# Nanobody variants against an aphid death-associated inhibitor of apoptosis 1-like protein

The surface this nanobody covers on death-associated inhibitor of apoptosis 1-like, from Aphidinae, is a patch of leucine-rich strands bordered by helical residues and by loops carrying acidic and polar side chains. All structures and binding outcomes here are computed predictions rather than measurements.

Target sequence: MGSFAMNILQCTVGCRSLVLLVHENSDPEYPQYTSFLSRLKTFDSHPARSCQDKYSLAASGFTYTGTEDLVQCHYCGLLLGQWEENDEVWQQHALHNPKCVFVLLYKGMEFIENVKNEFNLKRSDNRGI

Starting nanobody: EVQLLESGGGEVQPGGSLRLSCAASGFTFSSYSMHWYRQAPGKQREWVSTISASGRTLYASSVKGRFTISRDNAKNTLYLQMSSLRAEDTAVYYCAKSITGSKRYFPIDYWGQGTLVTVKP

Folding the sequences together gives this model.
Amino acid sequence: MGSFAMNILQCTVGCRSLVLLVHENSDPEYPQYTSFLSRLKTFDSHPARSCQDKYSLAASGFTYTGTEDLVQCHYCGLLLGQWEENDEVWQQHALHNPKCVFVLLYKGMEFIENVKNEFNLKRSDNRGI
Amino acid sequence: EVQLLESGGGEVQPGGSLRLSCAASGFTFSSYSMHWYRQAPGKQREWVSTISASGRTLYASSVKGRFTISRDNAKNTLYLQMSSLRAEDTAVYYCAKSITGSKRYFPIDYWGQGTLVTVKP
């Protein structure tokens, strides 16, 4: 009885801390763009020649700024442009703001850590050459 | 210590012009991208314009063709020349410094206190 009650309290405290962390960061900076469709509509003027398609950009939390290929995350406010042909949208989002709650909620911490590890491995290989 | 001090705000008639300045200190100004943001009453802060360390400029579509960002690295000063002002340009304008000199991404580490621009109805 006592061991069971202590385990429940410890679990409740740990879950409450995680819930509070998510709640403290639950508000996007631009809440009018919370829906995928609202973000997608901002891409009506997005250049047709862009390497990344508007559906992938909008799905990853971005809105189009109206300038070149520059996009902005509706949640964390990250501005990101000069996209390259081989850039993966979620990977670039996570690389340039690994603390974005939108990335955390949709892709998880393991994804964010893997992106950071891949970047570090590429830097180490380049230094070695 | 990094400081960003905006000035040049004020009241103006529709169609008028203002020039905003941001005096920067406490860092190597020429090495970083610099930005203007604005926040209208009751609204979220929005990006306005960026100038990279190399001098390349970017503008939000709402201000393109009316606003000009520039920098004077000898004076450690960022500028925003605003023309053809409209009522919707009424906002507090903030100078911001990124941690990089790039125009590719702009993580902001410092903000100014802001300067108010009011375009009379």
């Amino acid at each position: 009885m006592g061991s069971f009650a202590m385990n429940i309290l410890q679990c409740t405290v740990g879950c409450r801390s995680l819930v509070l962390l998510v709640h403290e960061n639950s508000d996007p900076e631009y809440p009018q763009y919370t829906s995928f469709l609202s973000r997608l509509k901002t891409f009506d003027s997005h250049p047709a020649r862009s390497c990344q398609d508007k559906y992938s950009l909008a799905a990853s939390g971005f809105t189009y700024t109206g300038t070149e290929d520059l996009v902005q995350c509706h949640y964390c406010g990250l501005l990101l442009g000069q996209w390259e042909e081989n850039d993966e949208v979620w990977q670039q989002h996570a690389l340039h703001n690994p603390k974005c709650v939108f990335v955390l909620l949709y892709k998880g911490m393991e994804f964010i850590e893997n992106v950071k590890n891949e970047f570090n491995l590429k830097r180490s290989d380049n230094r070695g050459i | 210590e990094v400081q960003l001090l905006e000035s040049g705000g004020g009241e103006v008639q529709p169609g008028g012009s203002l020039r905003l300045s941001c005096a920067a200190s406490g860092f190597t100004f020429s090495s970083y991208s610099m930005h203007w943001y604005r926040q209208a009453p009751g609204k979220q802060r929005e990006w306005v314009s960026t100038i990279s360390a190399s001098g390349r400029t970017l503008y939000a579509s709402s201000v393109k063709g009316r606003f000009t960002i520039s920098r004077d690295n000898a004076k450690n000063t960022l500028y925003l020349q605003m023309s053809s002002l409209r009522a919707e340009d009424t906002a507090v304008y903030y100078c911001a410094k990124s941690i990089t000199g790039s125009k590719r991404y702009f993580p902001i580490d410092y903000w100014g206190q802001g300067t108010l621009v009011t375009v009379k109805p």

Numbering runs sequentially along each chain, without an antibody scheme. Initially, the binder's CDR3 residues Arg104, Tyr105 and Phe106 lie along target Leu79 to Gln82, and its CDR2 meets target Thr67 and Glu68. From the binder's framework, Trp47 rests on target Thr65, Leu70 and Leu79, while Gln44 and Arg45 reach target Tyr30. Each round edits the parent, meaning the best design so far.

## Round 1: p.Arg56Pro, p.Leu58Ile, p.Arg104Glu

Together, p.Arg56Pro, p.Leu58Ile and p.Arg104Glu are predicted to weaken binding greatly. In the parent, binder Arg56 and Arg104 form salt bridges with target Glu68 and Asp87 respectively, and neither replacement supplies a positive charge. The variant has no reliable modelled position, and blame cannot be divided among the edits.

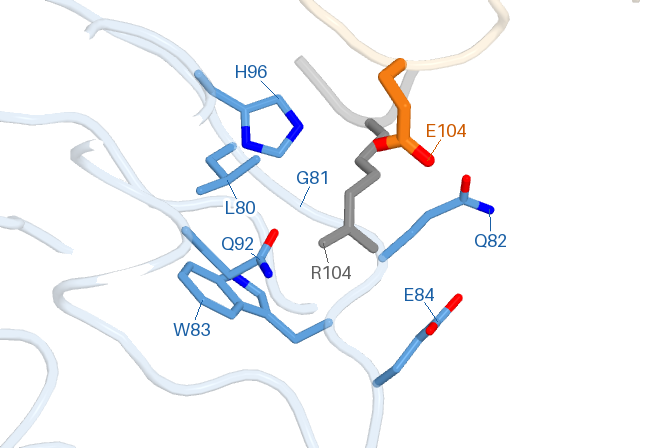
Binder p.Arg104Glu overlaid on the parent's pose near target Gly81, Gln82 and Glu84, with the old side chain gray, the new one orange and target residues blue. Here and below, any dashes link polar atoms that lie close in one sampled model; a bond that most other predictions lack is treated as absent in the text.

## Round 2: p.Arg104Asp

With p.Arg104Asp, computed binding goes down sharply. Besides pairing with target Asp87, the parent's arginine lies against Gln82 and hydrogen-bonds to Gln92. Aspartate is much shorter and may repel that acidic partner, though the variant's own contacts are uncertain.

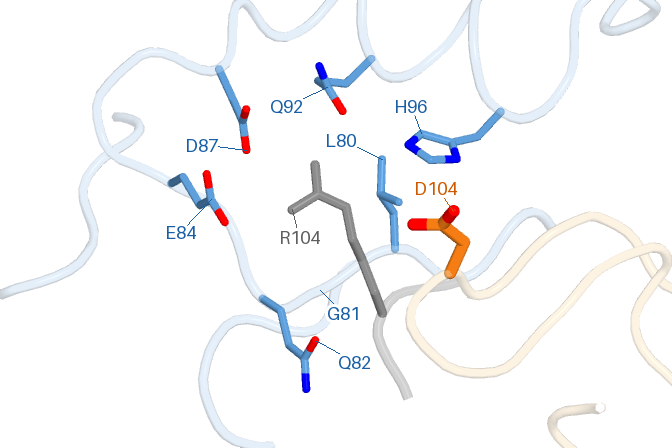
Binder p.Arg104Asp with target Gln82, Asp87 and Gln92.

## Round 3: p.Leu58His

The CDR2 edit p.Leu58His is predicted to weaken binding. Binder Leu58 sits against target loop residues Thr67 and Glu68. A more polar ring may suit that contact less well, but no dependable pose supports this inference.

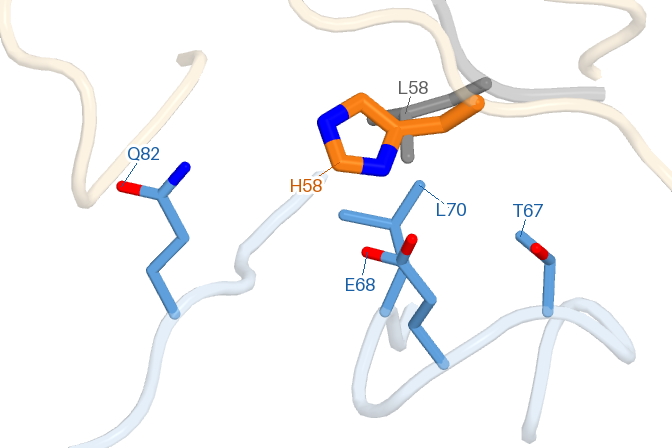
Binder p.Leu58His beside target Thr67, Glu68 and Leu70.

## Round 4: p.Leu58Gln

Computed binding goes down with p.Leu58Gln. A flexible amide replaces the branched hydrocarbon next to target Thr67 and Glu68. The variant's placement is unclear, so lost nonpolar packing is only a plausible cause.

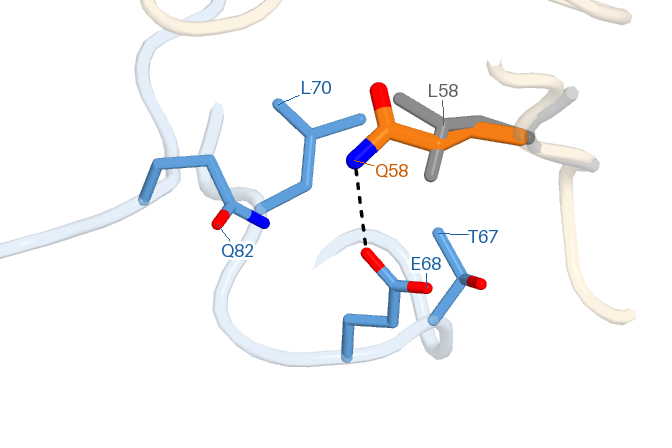
Binder p.Leu58Gln beside target Thr67, Glu68 and Leu70.

## Round 5: p.Arg104Leu

The edit p.Arg104Leu is predicted to weaken binding severely. Leucine offers nonpolar bulk but cannot reproduce arginine's bonds to target Asp87 and Gln92. Although the pose is unresolved, this suggests that the position can suffer without any charge repulsion.

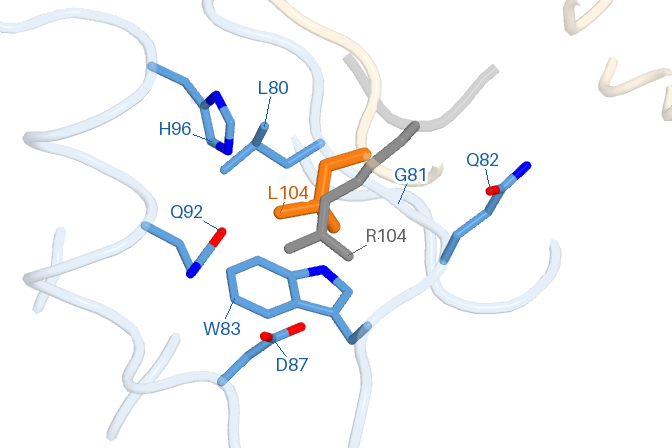
Binder p.Arg104Leu with target Gln82, Asp87 and Gln92.

## Round 6: p.Arg104Ser

With p.Arg104Ser, computed binding falls steeply. Serine can hydrogen-bond, but it is neutral and probably too short to reach target Asp87 or Gln92. Polarity alone seems insufficient, though the complex is too uncertain to inspect.

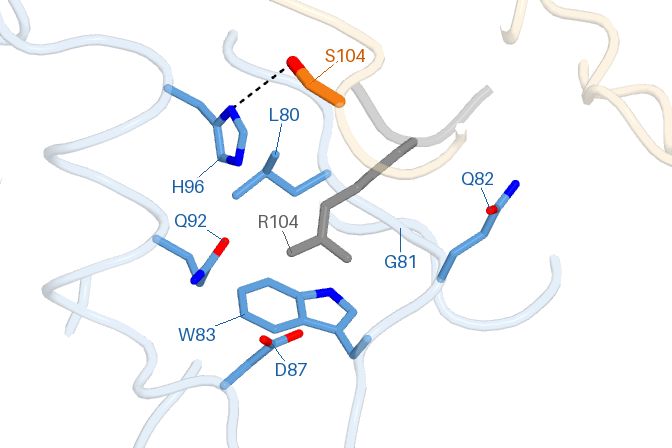
Binder p.Arg104Ser with target Gln82, Asp87 and Gln92.

## Round 7: p.Tyr105Val

The CDR3 edit p.Tyr105Val is predicted to weaken binding. The parent's ring spans target Leu80, on a strand, and His96, in a helix. Valine is presumably too small to cover both, but its contacts cannot be assigned.

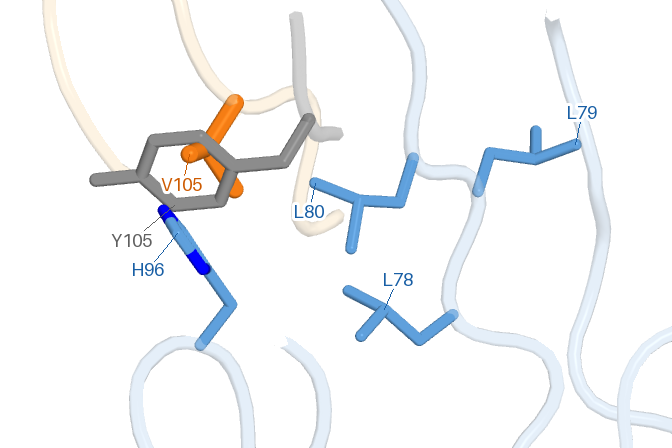
Binder p.Tyr105Val overlaid on the parent's pose near target Leu78, Leu80 and His96.

## Round 8: p.Arg56Tyr, p.Tyr105Gln, p.Phe106Glu

Combining p.Arg56Tyr, p.Tyr105Gln and p.Phe106Glu sends computed binding far down. Binder Phe106 normally rests on target Leu70 and Leu79, an unfavorable setting for a carboxylate. The binder also gives up the Tyr105 ring and the charge facing target Glu68. No trustworthy pose emerges, and any of these changes could contribute.

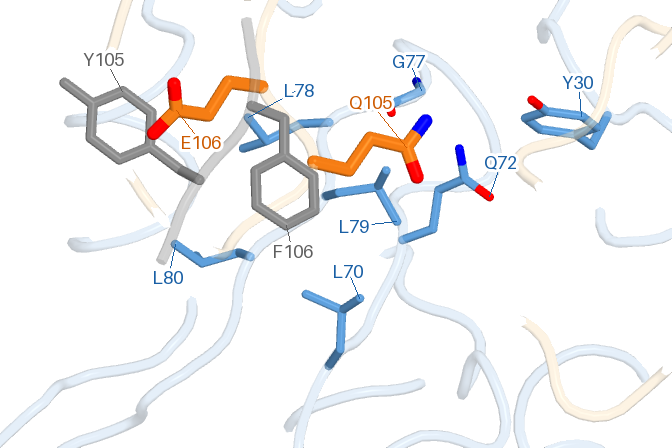
Binder p.Tyr105Gln and p.Phe106Glu overlaid on the parent's pose near target Leu70, Leu79 and Leu80.

## Round 9: p.Met34Thr, p.Leu58Tyr, p.Arg104Gly

The set p.Met34Thr, p.Leu58Tyr and p.Arg104Gly is predicted to weaken binding. Binder Met34, in CDR1, has no persistent target contact, whereas glycine at 104 removes the side chain serving target Asp87. The drop is milder than for the lone Arg104 replacements, and without a settled pose the contacts cannot say why.

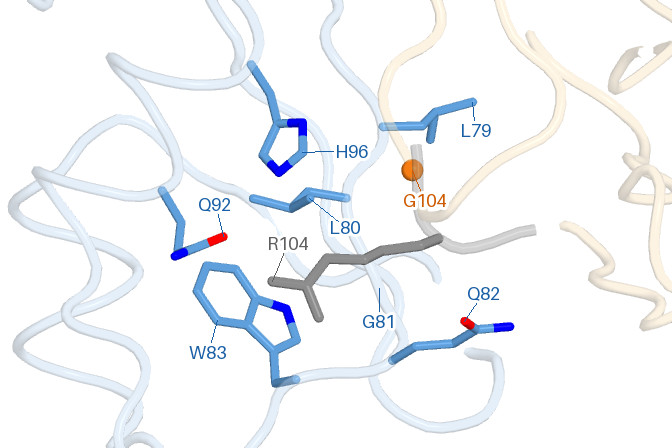
Binder p.Arg104Gly with target Gly81, Gln82 and Gln92.

## Round 10: p.Arg104Asn, p.Tyr105Ile, p.Phe106Ile

Computed binding drops heavily with p.Arg104Asn, p.Tyr105Ile and p.Phe106Ile. In the parent, binder residues 104 and 106 make backbone hydrogen bonds to target Gly81 and Leu79. The replacements retain those backbone groups, yet cannot be placed reliably, suggesting that the charge and rings collectively help seat the loop.

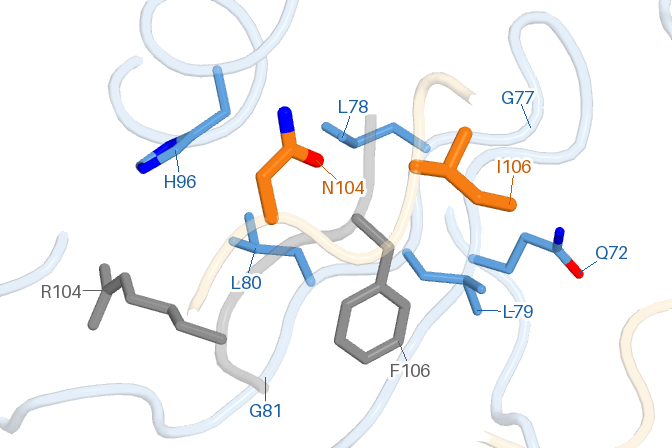
Binder p.Arg104Asn and p.Phe106Ile overlaid on the parent's pose near target Leu79 and Gly81.

## Round 11: p.Leu58Lys

The edit p.Leu58Lys is predicted to weaken binding greatly. Lysine might seem a partner for target Glu68, but no credible pose shows such a pair. Burying a charge where leucine packs may be too costly. The starting design remains the parent.

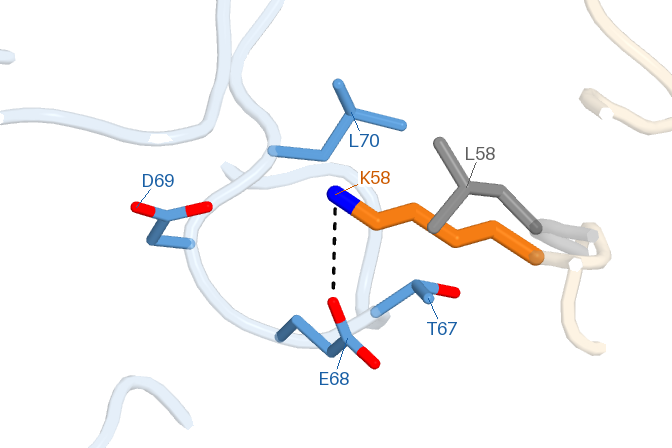
Binder p.Leu58Lys beside target Glu68, Asp69 and Leu70.

## Round 12: p.Lys103Pro

With p.Lys103Pro, computed binding goes up, and the edit is carried forward. Both residues only graze target Gln82. Elsewhere, binder Arg104 gains contact with target Leu80, while binder Trp47 loses target Thr65. Proline may act indirectly, by shaping CDR3 or by removing a positive charge beside Arg104.

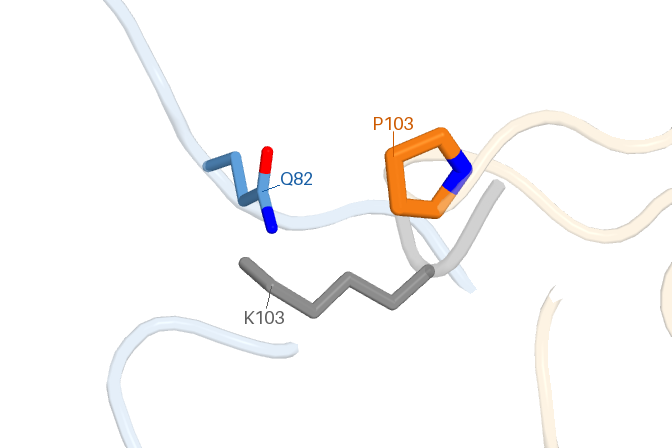
Binder p.Lys103Pro near target Gln82.

## Round 13: p.Pro107Leu

The CDR3 edit p.Pro107Leu is predicted to strengthen binding and joins the parent. Leucine keeps proline's contact with target Leu78 and extends to Asn97. Binder Tyr105 now also meets Leu78 on the target. This broader packing plausibly outweighs a lost hydrogen bond between binder Gln44 and target Gln32.

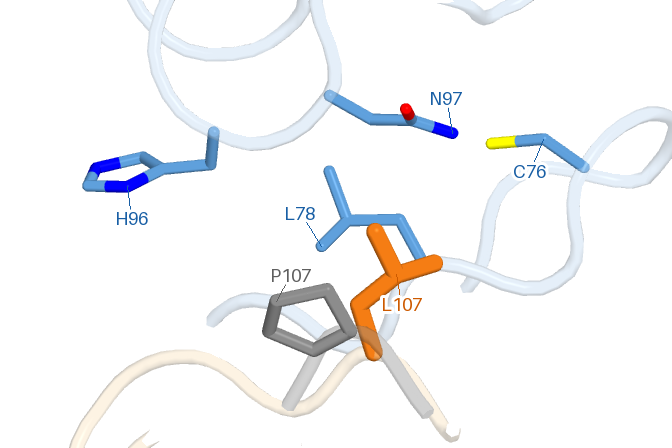
Binder p.Pro107Leu with target Leu78, His96 and Asn97.

## Round 14: p.Arg56Ser, p.Tyr59Leu, p.Phe106Leu

Under p.Arg56Ser, p.Tyr59Leu and p.Phe106Leu, computed binding goes down sharply. Serine loses the salt bridge to target Glu68 and the contact with Gln82, while the new leucines preserve backbone bonds to target Thr67 and Leu79. Binder Arg104 gains a salt bridge to target Glu84 but loses a hydrogen bond to Gly81, and binder Tyr105 leaves target Leu78. The cause could lie in either loop.

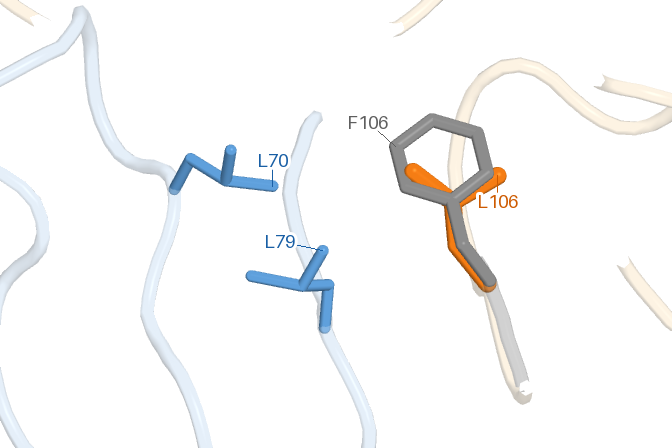
Binder p.Phe106Leu with target Leu70 and Leu79.

## Round 15: p.Leu58Phe, p.Tyr105Ala, p.Leu107Trp

Jointly, p.Leu58Phe, p.Tyr105Ala and p.Leu107Trp are predicted to weaken binding severely. Alanine removes the ring covering target Leu78 and His96, and tryptophan may crowd target Leu78 and Asn97. With the pose undetermined, neither effect can be separated from that of the phenylalanine.

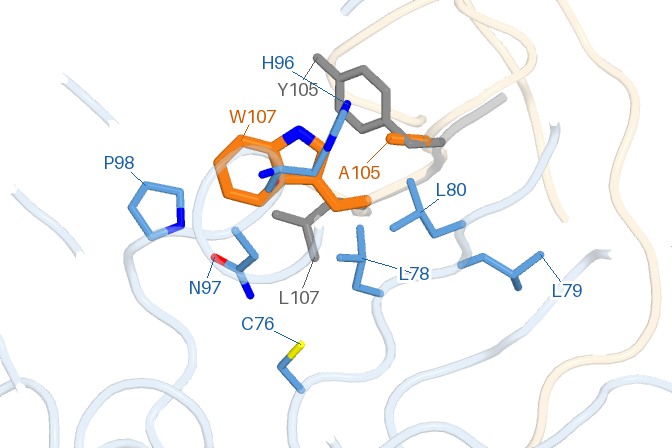
Binder p.Leu107Trp and p.Tyr105Ala with target Leu78, His96 and Asn97.

## Round 16: p.Leu58Tyr

The edit p.Leu58Tyr leaves computed binding about level and is not kept. Tyrosine retains target Glu68, adds Leu70 and hydrogen-bonds to Gln82, while binder Ser61 meets target Gly66. Losses may offset these gains: binder Gln44 leaves target Tyr30, and binder Tyr59 loses its backbone bond to target Thr67.

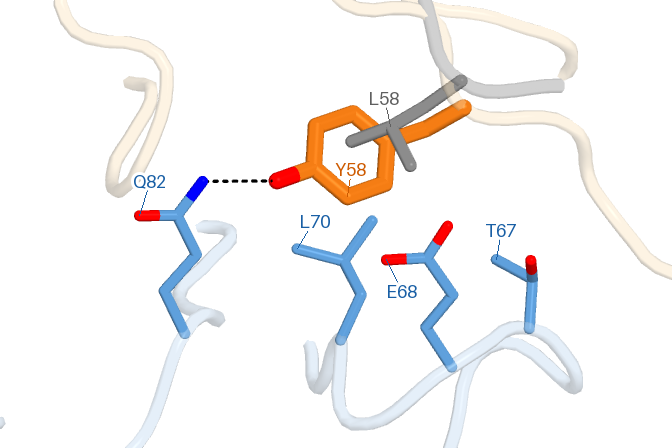
Binder p.Leu58Tyr beside target Glu68, Leu70 and Gln82.

## Round 17: p.Arg56Lys

Predicted binding is essentially unchanged by p.Arg56Lys, so the parent stays. Lysine preserves the salt bridge with target Glu68 but not the contact with Gln82, suggesting that charge matters more here than arginine's shape.

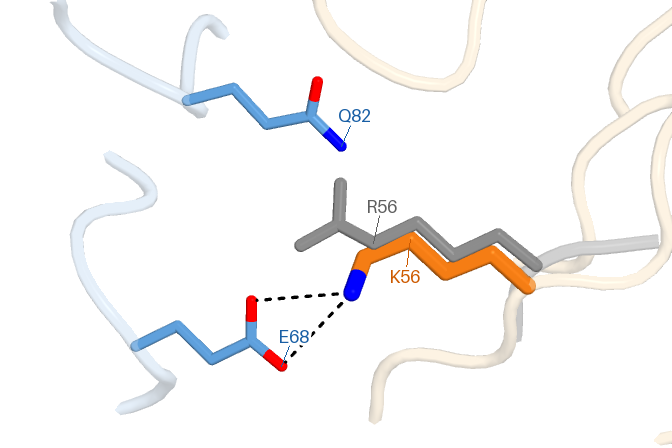
Binder p.Arg56Lys with target Glu68 and Gln82.

## Round 18: p.Ser98Gly, p.Ile99Leu, p.Pro103Asp

With p.Ser98Gly, p.Ile99Leu and p.Pro103Asp, computed binding goes up, and all are kept. Binder positions 98 and 99 make no lasting target contact before or after, and 103 still only brushes target Gln82. Binder Trp47 loses a contact with target Thr67. The contacts do not explain the gain, and no single edit can be credited.

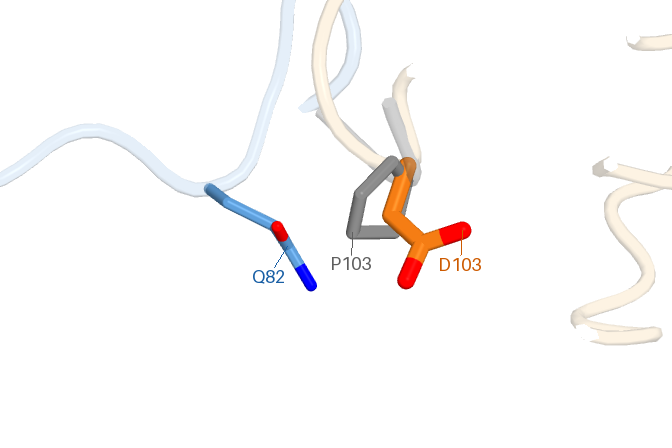
Binder p.Pro103Asp near target Gln82.

## The design with p.Ser98Gly, p.Ile99Leu, p.Lys103Asp and p.Pro107Leu

The round 18 variant ranks highest overall and is predicted to bind far more strongly than the start, with a confidently modelled interface.

Final sequence: EVQLLESGGGEVQPGGSLRLSCAASGFTFSSYSMHWYRQAPGKQREWVSTISASGRTLYASSVKGRFTISRDNAKNTLYLQMSSLRAEDTAVYYCAKGLTGSDRYFLIDYWGQGTLVTVKP

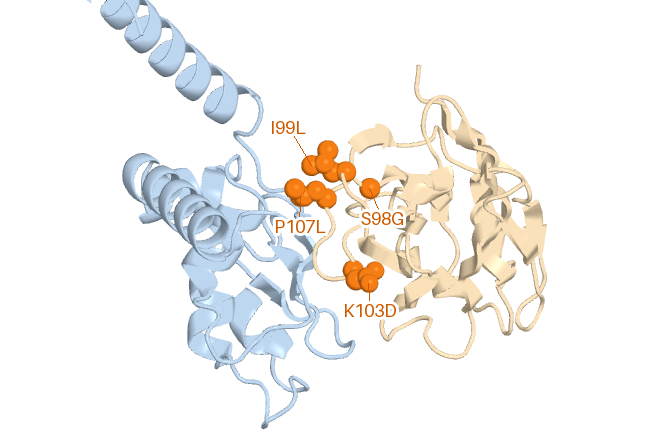
The whole final complex, with the target pale blue, the binder pale orange and side chains that differ from the start as orange spheres.

## What this target wants from a binder

The predictions favor a CDR3 that pairs its backbone with target Leu79 and Gly81 and offers arginine at binder position 104 to target Asp87. Aspartate, leucine and serine there each carry a large computed penalty.

Next to that arginine, they favor side chains that cover the target's leucines: tyrosine at binder 105 against target Leu78 and His96, and leucine at binder 107 against target Leu78 and Asn97. Phenylalanine is the cautious choice at binder 106, although its replacements appear only in combinations. Binder 103 hardly engages the target, and improved designs carry either proline or aspartate there.

In CDR2, the predictions favor arginine or lysine at 56, facing target Glu68, and leucine or tyrosine at 58. Binder Gln44, Arg45, Trp47 and Ser61 supply framework contacts whose importance is untested. The changes to avoid, on this computed evidence, are histidine, glutamine or especially lysine at binder 58, a small side chain at 105, and loss of the long, positive side chain at 104.